# Shaping a minibinder against the thioesterase THEM4

The target is a bacterial acyl-coenzyme A thioesterase, THEM4. Its site consists of an exposed β-strand edge and the loops, strands and helices around it. The 81-residue binder lays its second strand along that edge and reaches the surrounding surface with two helices and a loop.

Target sequence: MIHKINSKQHNSKLCFVCGLKNNFGIHAHFYVTENQELIALFTPSEEHQSYPGRLHGGIASAILDETIGRAILNKYETEVWGVTIELNLKFKKPIPLNQQLKVIGRITNENSRMFEGTGEIILPNGVVAVTAQGKYLKVPIEKITDFDIEENEWRVVELDSDPKEIEI

Starting binder: HDDDDDDDFAEAQALSALLFLAAMSGNLGATVTVEFSKDDDGTPVMTVTIKHPAFDDPDDLDDEEFEPALDKYLAAQAAFN

The two are predicted to dock like this:
């Protein structure tokens, strides 16, 4: 399926997942589709292994959690964030290193206090390697942290390589 | 042969996730469960679930119960998210 990209979400400075200046981070970039799903792109390196050639399962968990949780930003921009209270993961196939990986996530249910979502890690050959279901509290940003936008470099970072469409 | 090897390595990834999440859950007061199963195609699946018992049903808490529980949880959660 080909997904048209409507917009890009923010990156940060030092977040392990989206921090572009974290030397140990996975440097994911997040793209909002026409259908309000979220696609993350990243290329893990050898430093992200659990075993040689294989992505650490904790890192797979982190990118899935962040991708599903960030889908709330499509509706509330940056004013309401998702804070994880439940994450269910199914590990079906190993994830290779040094290849671009695609993660897709979406909200499946929402109420005044919480939302639920699902997501998948897609291998370069189109196979789903890991699936997740998550439950999140909807929390105003000011309750989570005194997050300084400038200090944390919370901004949309546009790249010449940003796709206008992504096949999944 | 290659398909069986991939299934064994997926189990190793899930075990890595389990060990990482178990370490985190101890600090957060969450439970971690692991279930081995097969999907409809017969593919082996390892399911790892993390759940925080304070929020089994967040809508059942009144506002005076919810806010302190949320504040405590956010203080513990900050390093993970």
């Amino acid at each position: 399926m080909i997904h048209k990209i409507n917009s890009k979400q923010h990156n940060s400075k030092l977040c392990f997942v989206c921090g572009l200046k974290n030397n140990f981070g996975i440097h994911a970039h997040f793209y909002v589709t026409e259908n309000q799903e979220l696609i993350a792109l990243f290329t893990p390196s050898e430093e992200h292994q659990s075993y040689p050639g294989r992505l650490h399962g904790g890192i797979a968990s982190a990118i899935l959690d962040e991708t599903i949780g960030r889908a709330i930003l499509n509706k509330y921009e940056t004013e309401v964030w998702g804070v994880t209270i439940e994450l269910n993961l199914k590990f079906k196939k190993p994830i290779p290193l040094n290849q671009q990986l695609k993660v897709i996530g979406r909200i499946t249910n929402e109420n005044s206090r919480m939302f639920e979502g699902t997501g998948e890690i897609i291998l370069p050959n189109g196979v789903v390697a890991v699936t997740a279901q998550g439950k999140y509290l909807k929390v105003p940003i000011e309750k989570i942290t005194d997050f300084d936008i400038e200090e944390n470099e919370w901004r949309v970072v546009e790249l010449d390589s940003d796709p206008k469409e992504i096949e999944i | 042969h290659d398909d069986d090897d991939d299934d064994d390595f997926a189990e190793a990834q899930a075990l890595s996730a389990l060990l990482f999440l178990a370490a985190m859950s101890g600090n957060l007061g969450a439970t971690v469960t692991v279930e081995f199963s097969k999907d409809d195609d017969g593919t082996p699946v390892m399911t790892v679930t993390i759940k925080h018992p304070a929020f089994d049903d967040p809508d059942d808490l009144d506002d005076e119960e919810f806010e302190p529980a949320l504040d405590k949880y956010l203080a513990a959660q900050a390093a993970f998210n």

All structures and binding outcomes here are computer predictions, not measurements. Each mutant is built on the best design so far and compared with it.

## The paired strand and first helix

Is p.Met46Ala with p.Phe66Tyr worth making for tighter predicted binding? Likely yes, and both swaps carry forward. Ala46 keeps the backbone hydrogen bond to target Phe91, which needs no long side chain. Tyr66 still rests against target Arg113 but loses Leu137. These contacts do not explain the gain.

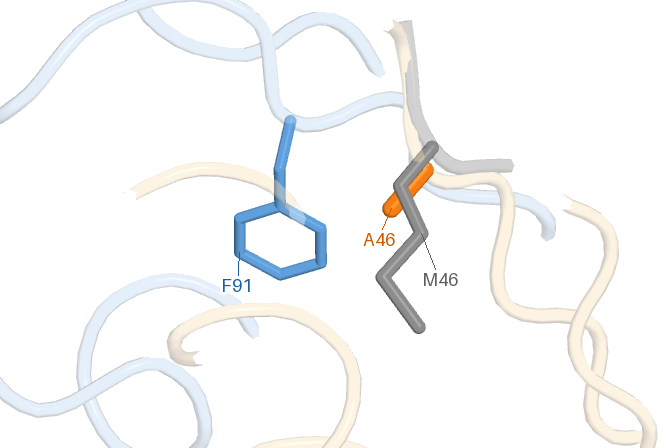
The p.Met46Ala swap beside target Phe91, with the old side chain gray, the new one orange and the target blue. Throughout, dashed lines are the polar contacts of just the one model drawn; only those that persist from model to model count as bonds in the text.

Is a mutant with p.Ala10Val, p.Ser16Asp, p.Leu61Met and p.Asn81His expected to keep, gain or lose binding? A gain is predicted, and all four carry forward. Where Ala10 only grazes the target, Val10 lies against its Phe91, Lys92 and Lys93. Ser16 is similarly marginal, whereas Asp16 hydrogen-bonds to target Ser50 and the Gly57 backbone and nestles against His56. Met61 retains a backbone bond to target Arg113, and position 81 stays out of steady contact. The first-helix swaps are plausible contributors, though neither is tested alone.

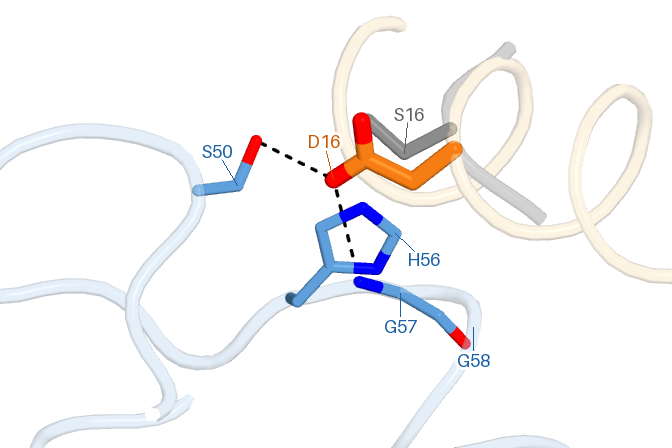
The p.Ser16Asp swap with target Ser50, His56, Gly57 and Gly58.

## The loop and flanking helices

Suppose p.Asp6Thr, p.Phe55Ala, p.Glu67Pro and p.Tyr73His are introduced: what happens? Predicted binding weakens. Thr6 only brushes target Pro94, Ala55 cannot reach target Leu137, and His73 loses the tyrosine's hold on target Val83, Thr84 and Ile85. Pro67 trades a salt bridge to target Lys143 for nonpolar contacts and may distort the second helix. The binder also shifts position, making blame hard to assign.

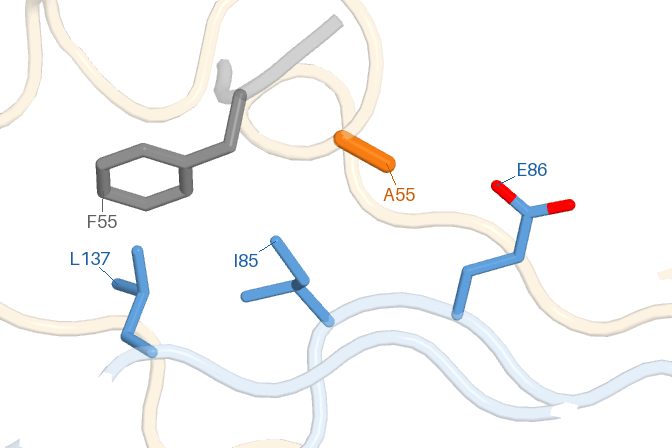
The p.Phe55Ala swap with target Ile85, Glu86 and Leu137.

Would p.Ala17Val with p.Tyr73Arg be worth synthesizing? Probably not, as predicted binding looks unchanged. Val17 touches target Phe91 as alanine does, although binder Val10 loses its packing. Arg73 gives up target Ile85 but preserves the Val83 contact and Thr84 backbone bond, suggesting that another long hydrogen-bond donor can stand in for tyrosine.

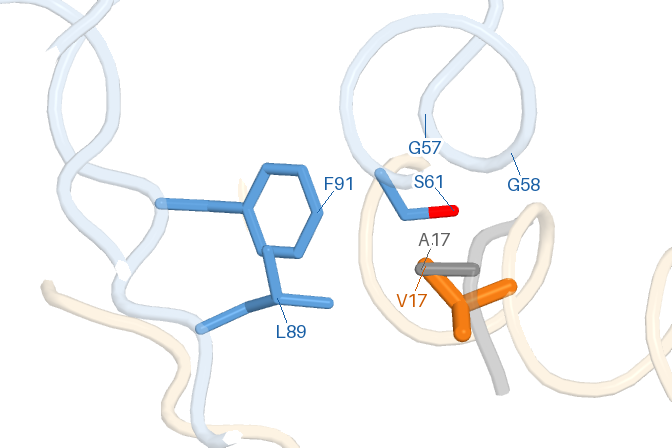
The p.Ala17Val swap with target Gly57, Gly58, Ser61, Leu89 and Phe91.

Does p.Asp62Phe with p.Glu67Lys keep, gain or lose binding? It is predicted to lose some. Either residue at 62 merely skims target Arg113. Lys67 breaks the salt bridge to target Lys143, and a positive charge probably suits that neighborhood poorly.

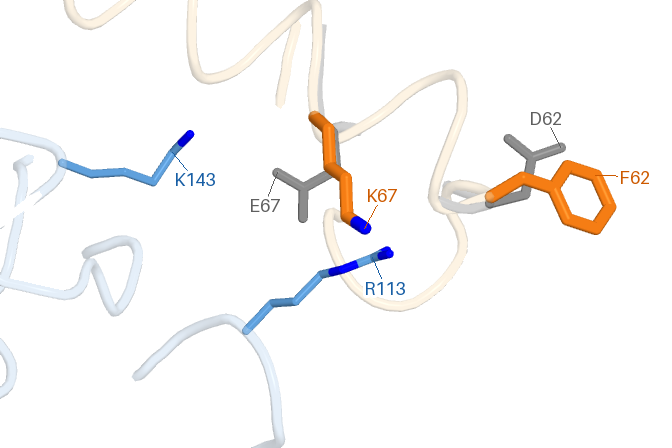
The p.Asp62Phe and p.Glu67Lys swaps with target Arg113 and Lys143.

What happens if the binder takes p.Phe9Tyr and p.Glu67Asp? Little change in binding is expected. Tyr9 preserves the ring's contacts with target Tyr51, Arg54 and Pro94. The shorter Asp67 falls short of target Lys143, so this salt bridge seems dispensable, at least while the negative charge remains.

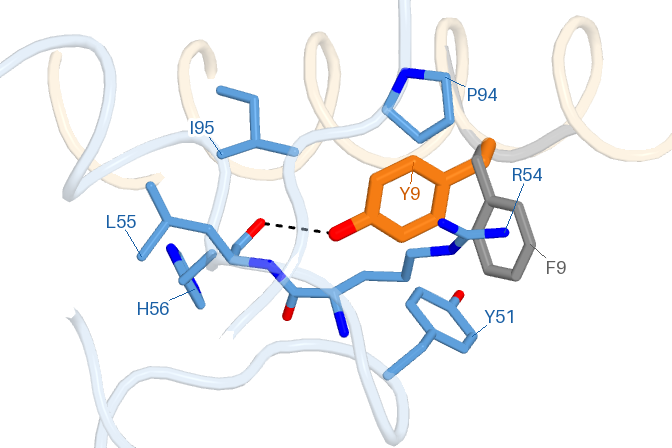
The p.Phe9Tyr swap among target residues including Tyr51, Arg54 and Pro94.

## The strand edge and its neighbors

Is p.Ile50Leu with p.His52Phe a candidate for synthesis? Likely yes: predicted binding improves, and both carry forward. Leu50 maintains the packing and backbone bond with target Leu87. Phe52 does likewise with target Ile85 and adds Thr84. Binder Tyr66 regains target Leu137, and binder Gln13 recovers a bond to the target's Ile95 backbone. A less polar ring may suit the surface around Ile85, but the swaps' effects cannot be separated.

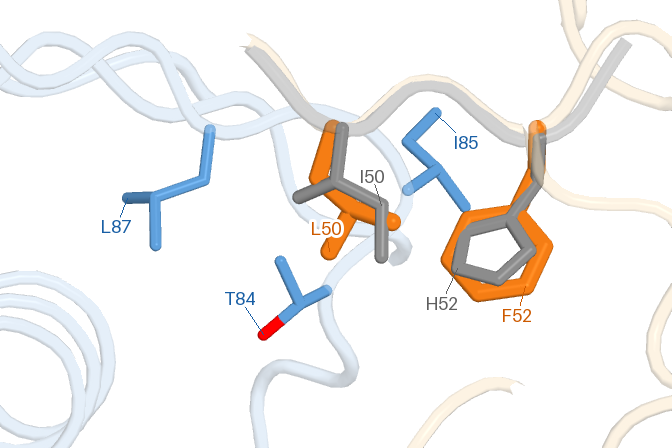
The p.Ile50Leu and p.His52Phe swaps with target Thr84, Ile85 and Leu87.

Should binding hold, rise or fall with p.Phe20Tyr and p.Pro58Val? It is expected to hold. Tyr20 adds target Ser61 to the ring's contacts with Gly58 and Ala62. Val58 keeps its backbone bond to target Arg113 and leans on that residue instead of Met114 and Leu137. The gains and losses may offset each other.

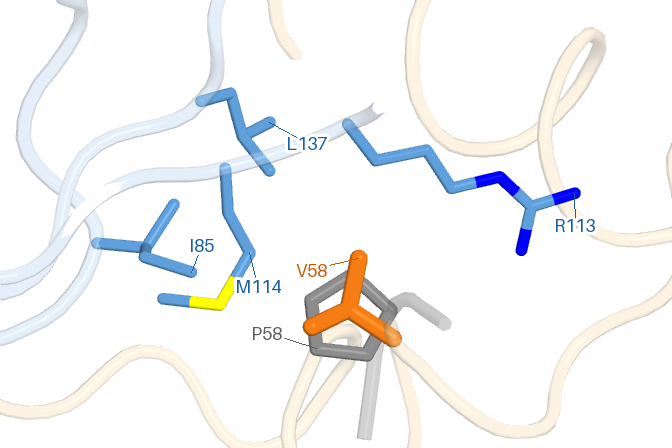
The p.Pro58Val swap with target Ile85, Arg113, Met114 and Leu137.

Suppose the mutant carries p.Ala14Met and p.Thr47Ile: what follows? Predicted binding weakens sharply. Position 14 still meets target Phe91, and position 47 target Lys90. However, binder Val48 and Leu50 lose their packing against target Phe91 and Leu87, respectively. Added bulk may be prying these side chains apart.

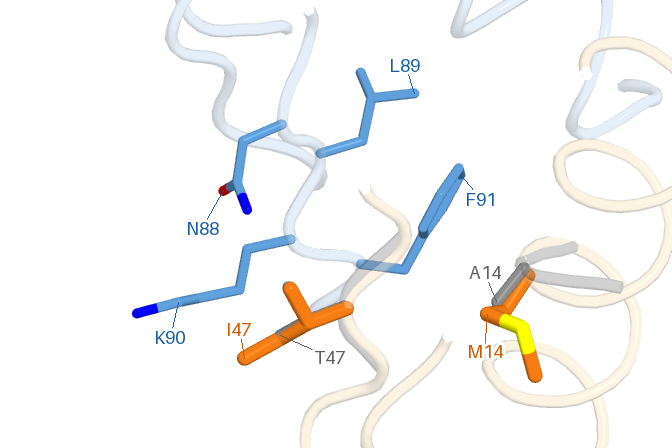
The p.Thr47Ile and p.Ala14Met swaps with target Asn88, Leu89, Lys90 and Phe91.

## The surfaces on either side of the strand

Is a mutant combining p.Asp3Asn, p.Asp16Trp, p.Asp59Glu and p.Tyr66Gln worth making? No, it is predicted to bind far worse. Trp16 touches target Ser50 and His56 but forms none of the aspartate's hydrogen bonds. Glu59 switches its bond from target Asn111 to Asn109 and nears the like-charged Glu116. Gln66 loses target Leu137, while position 3 is peripheral either way. Lost bonds, repulsion and reduced packing could all contribute.

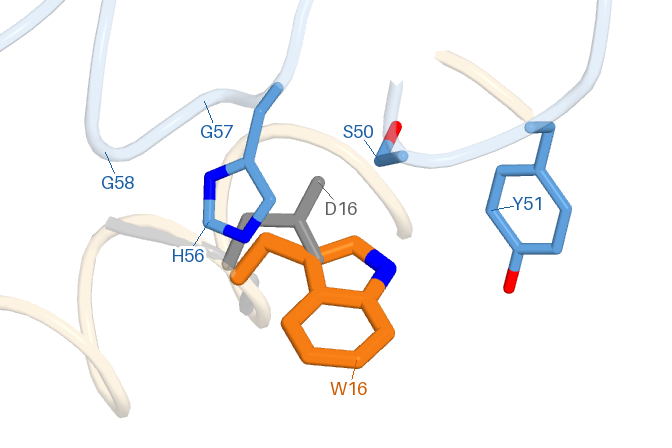
The p.Asp16Trp swap with target Ser50, Tyr51, His56, Gly57 and Gly58.

Will p.Asp16Gly with p.Tyr73Trp keep, gain or lose binding? A large loss is predicted. Gly16 forfeits the bonds to target Ser50 and Gly57 and may loosen the first helix. Trp73 spreads across target Val83, Thr84 and Ile85 but drops the Thr84 backbone bond. The broader packing apparently cannot compensate.

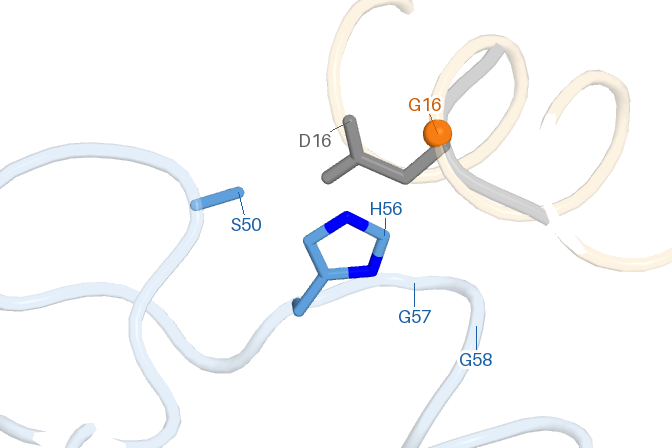
The p.Asp16Gly swap with target Ser50, His56, Gly57 and Gly58.

What would p.Asp16Ala, p.Phe20Pro, p.Thr49Phe and p.Glu67His do together? Binding is expected to weaken greatly. Ala16 retains only contact with target His56. Pro20 loses the ring's cover over target Gly58 and Ala62 and may kink its helix. Phe49 replaces a hydrogen bond to target Asn88 with packing, and His67 scarcely reaches target Lys143. Asp16 again looks important, though it is never replaced alone.

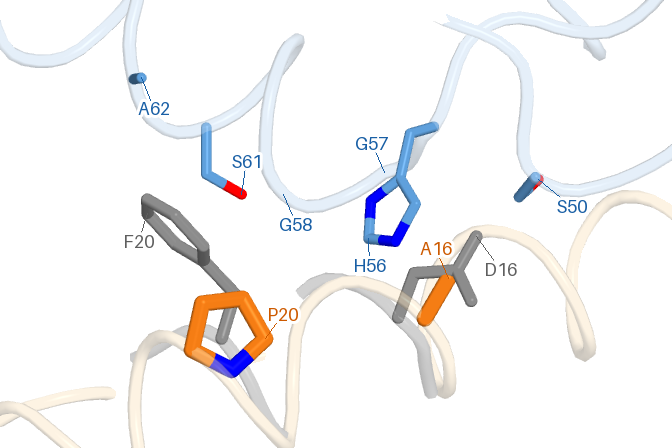
The p.Asp16Ala and p.Phe20Pro swaps with target residues including Ser50, His56, Gly58 and Ala62.

Does p.Phe9Tyr with p.Phe20Thr merit synthesis? Probably not, since modelled binding stays about level. Tyr9 again keeps the phenylalanine's partners. Thr20 holds target Gly58 while releasing Ala62, so a large ring appears optional at position 20.

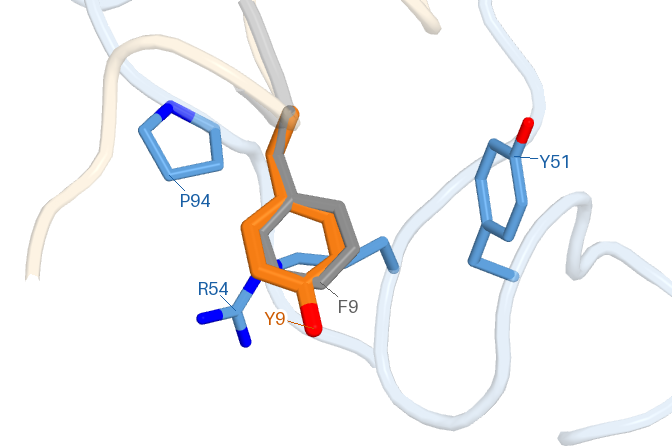
The p.Phe9Tyr swap with target Tyr51, Arg54 and Pro94.

## Where the strand meets the loop

Is binding likely to hold, rise or fall with p.Phe55Leu and p.Asp59Ser? It is predicted to fall. Leu55 keeps target Ile85 but, like Ala55 earlier, misses Leu137. Ser59 still hydrogen-bonds to target Asn111, though without a negative charge. Either the missing ring or the missing charge could matter.

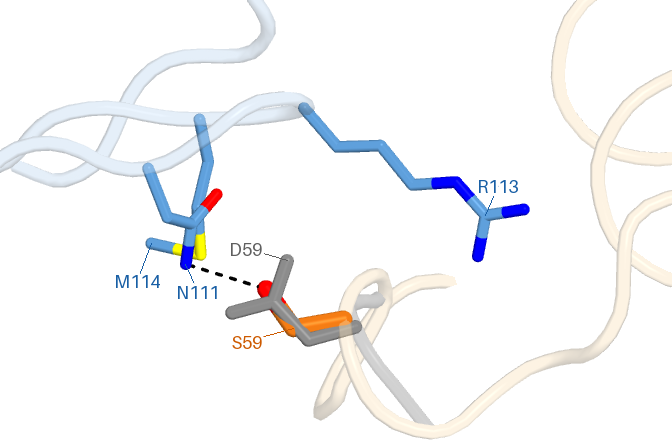
The p.Asp59Ser swap with target Asn111, Arg113 and Met114.

Suppose p.Leu50Val and p.Asp59Lys are introduced: how does binding respond? It is expected to weaken. Val50 preserves the backbone bond and packing with target Leu87. Lys59 touches target Asn111 without the former hydrogen bond, and its charge may be unwelcome near target Arg113. The smaller valine could also contribute.

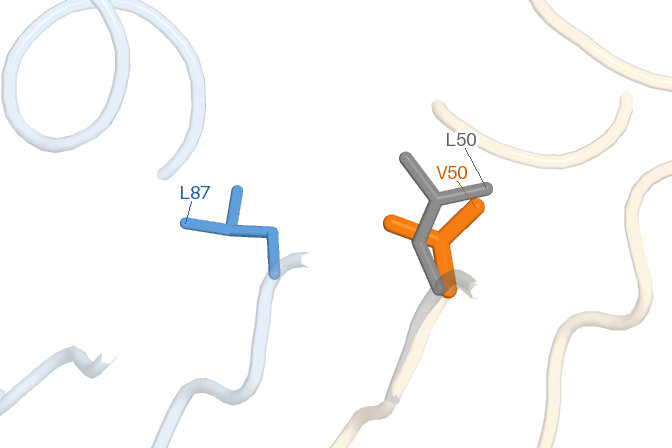
The p.Leu50Val swap with target Leu87.

## The whole interface

The best design overall carries p.Ala10Val, p.Ser16Asp, p.Met46Ala, p.Ile50Leu, p.His52Phe, p.Leu61Met, p.Phe66Tyr and p.Asn81His. It is predicted to bind far better than the starting binder, and its interface is modelled with confidence.

Its sequence: HDDDDDDDFVEAQALDALLFLAAMSGNLGATVTVEFSKDDDGTPVATVTLKFPAFDDPDDMDDEEYEPALDKYLAAQAAFH

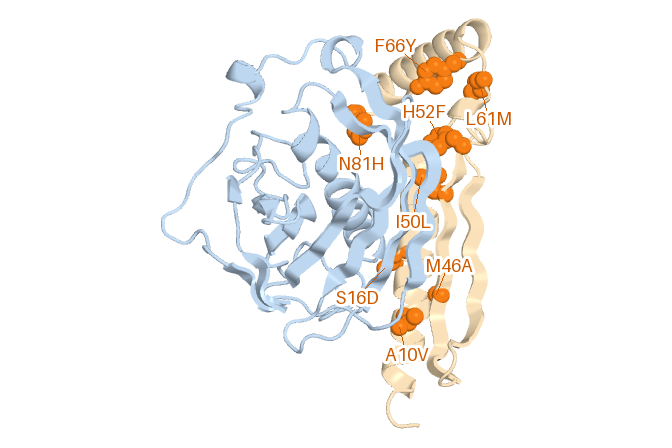
The final complex, with the target pale blue, the binder pale orange and side chains that differ from the start as orange spheres.

The predictions favor a binder strand whose positions 46, 48, 50 and 52 pair with the target backbone, with alanine sufficient at 46 and leucine and phenylalanine together at 50 and 52. In the first helix, they favor valine at 10 beside target Phe91 and aspartate at 16 to bond with target Ser50 and Gly57. Across the strand, they favor phenylalanine at 55, aspartate at 59, an acidic residue at 67 and a donor at 73 that reaches the target's Thr84 backbone. Position 9 tolerates tyrosine, and position 20 tyrosine or threonine.

The predictions disfavor replacing Asp16, enlarging 14 and 47 together, shrinking Phe55, and placing proline in the helices or lysine at 59 or 67. Because every mutant combines swaps, each single-position preference remains an inference.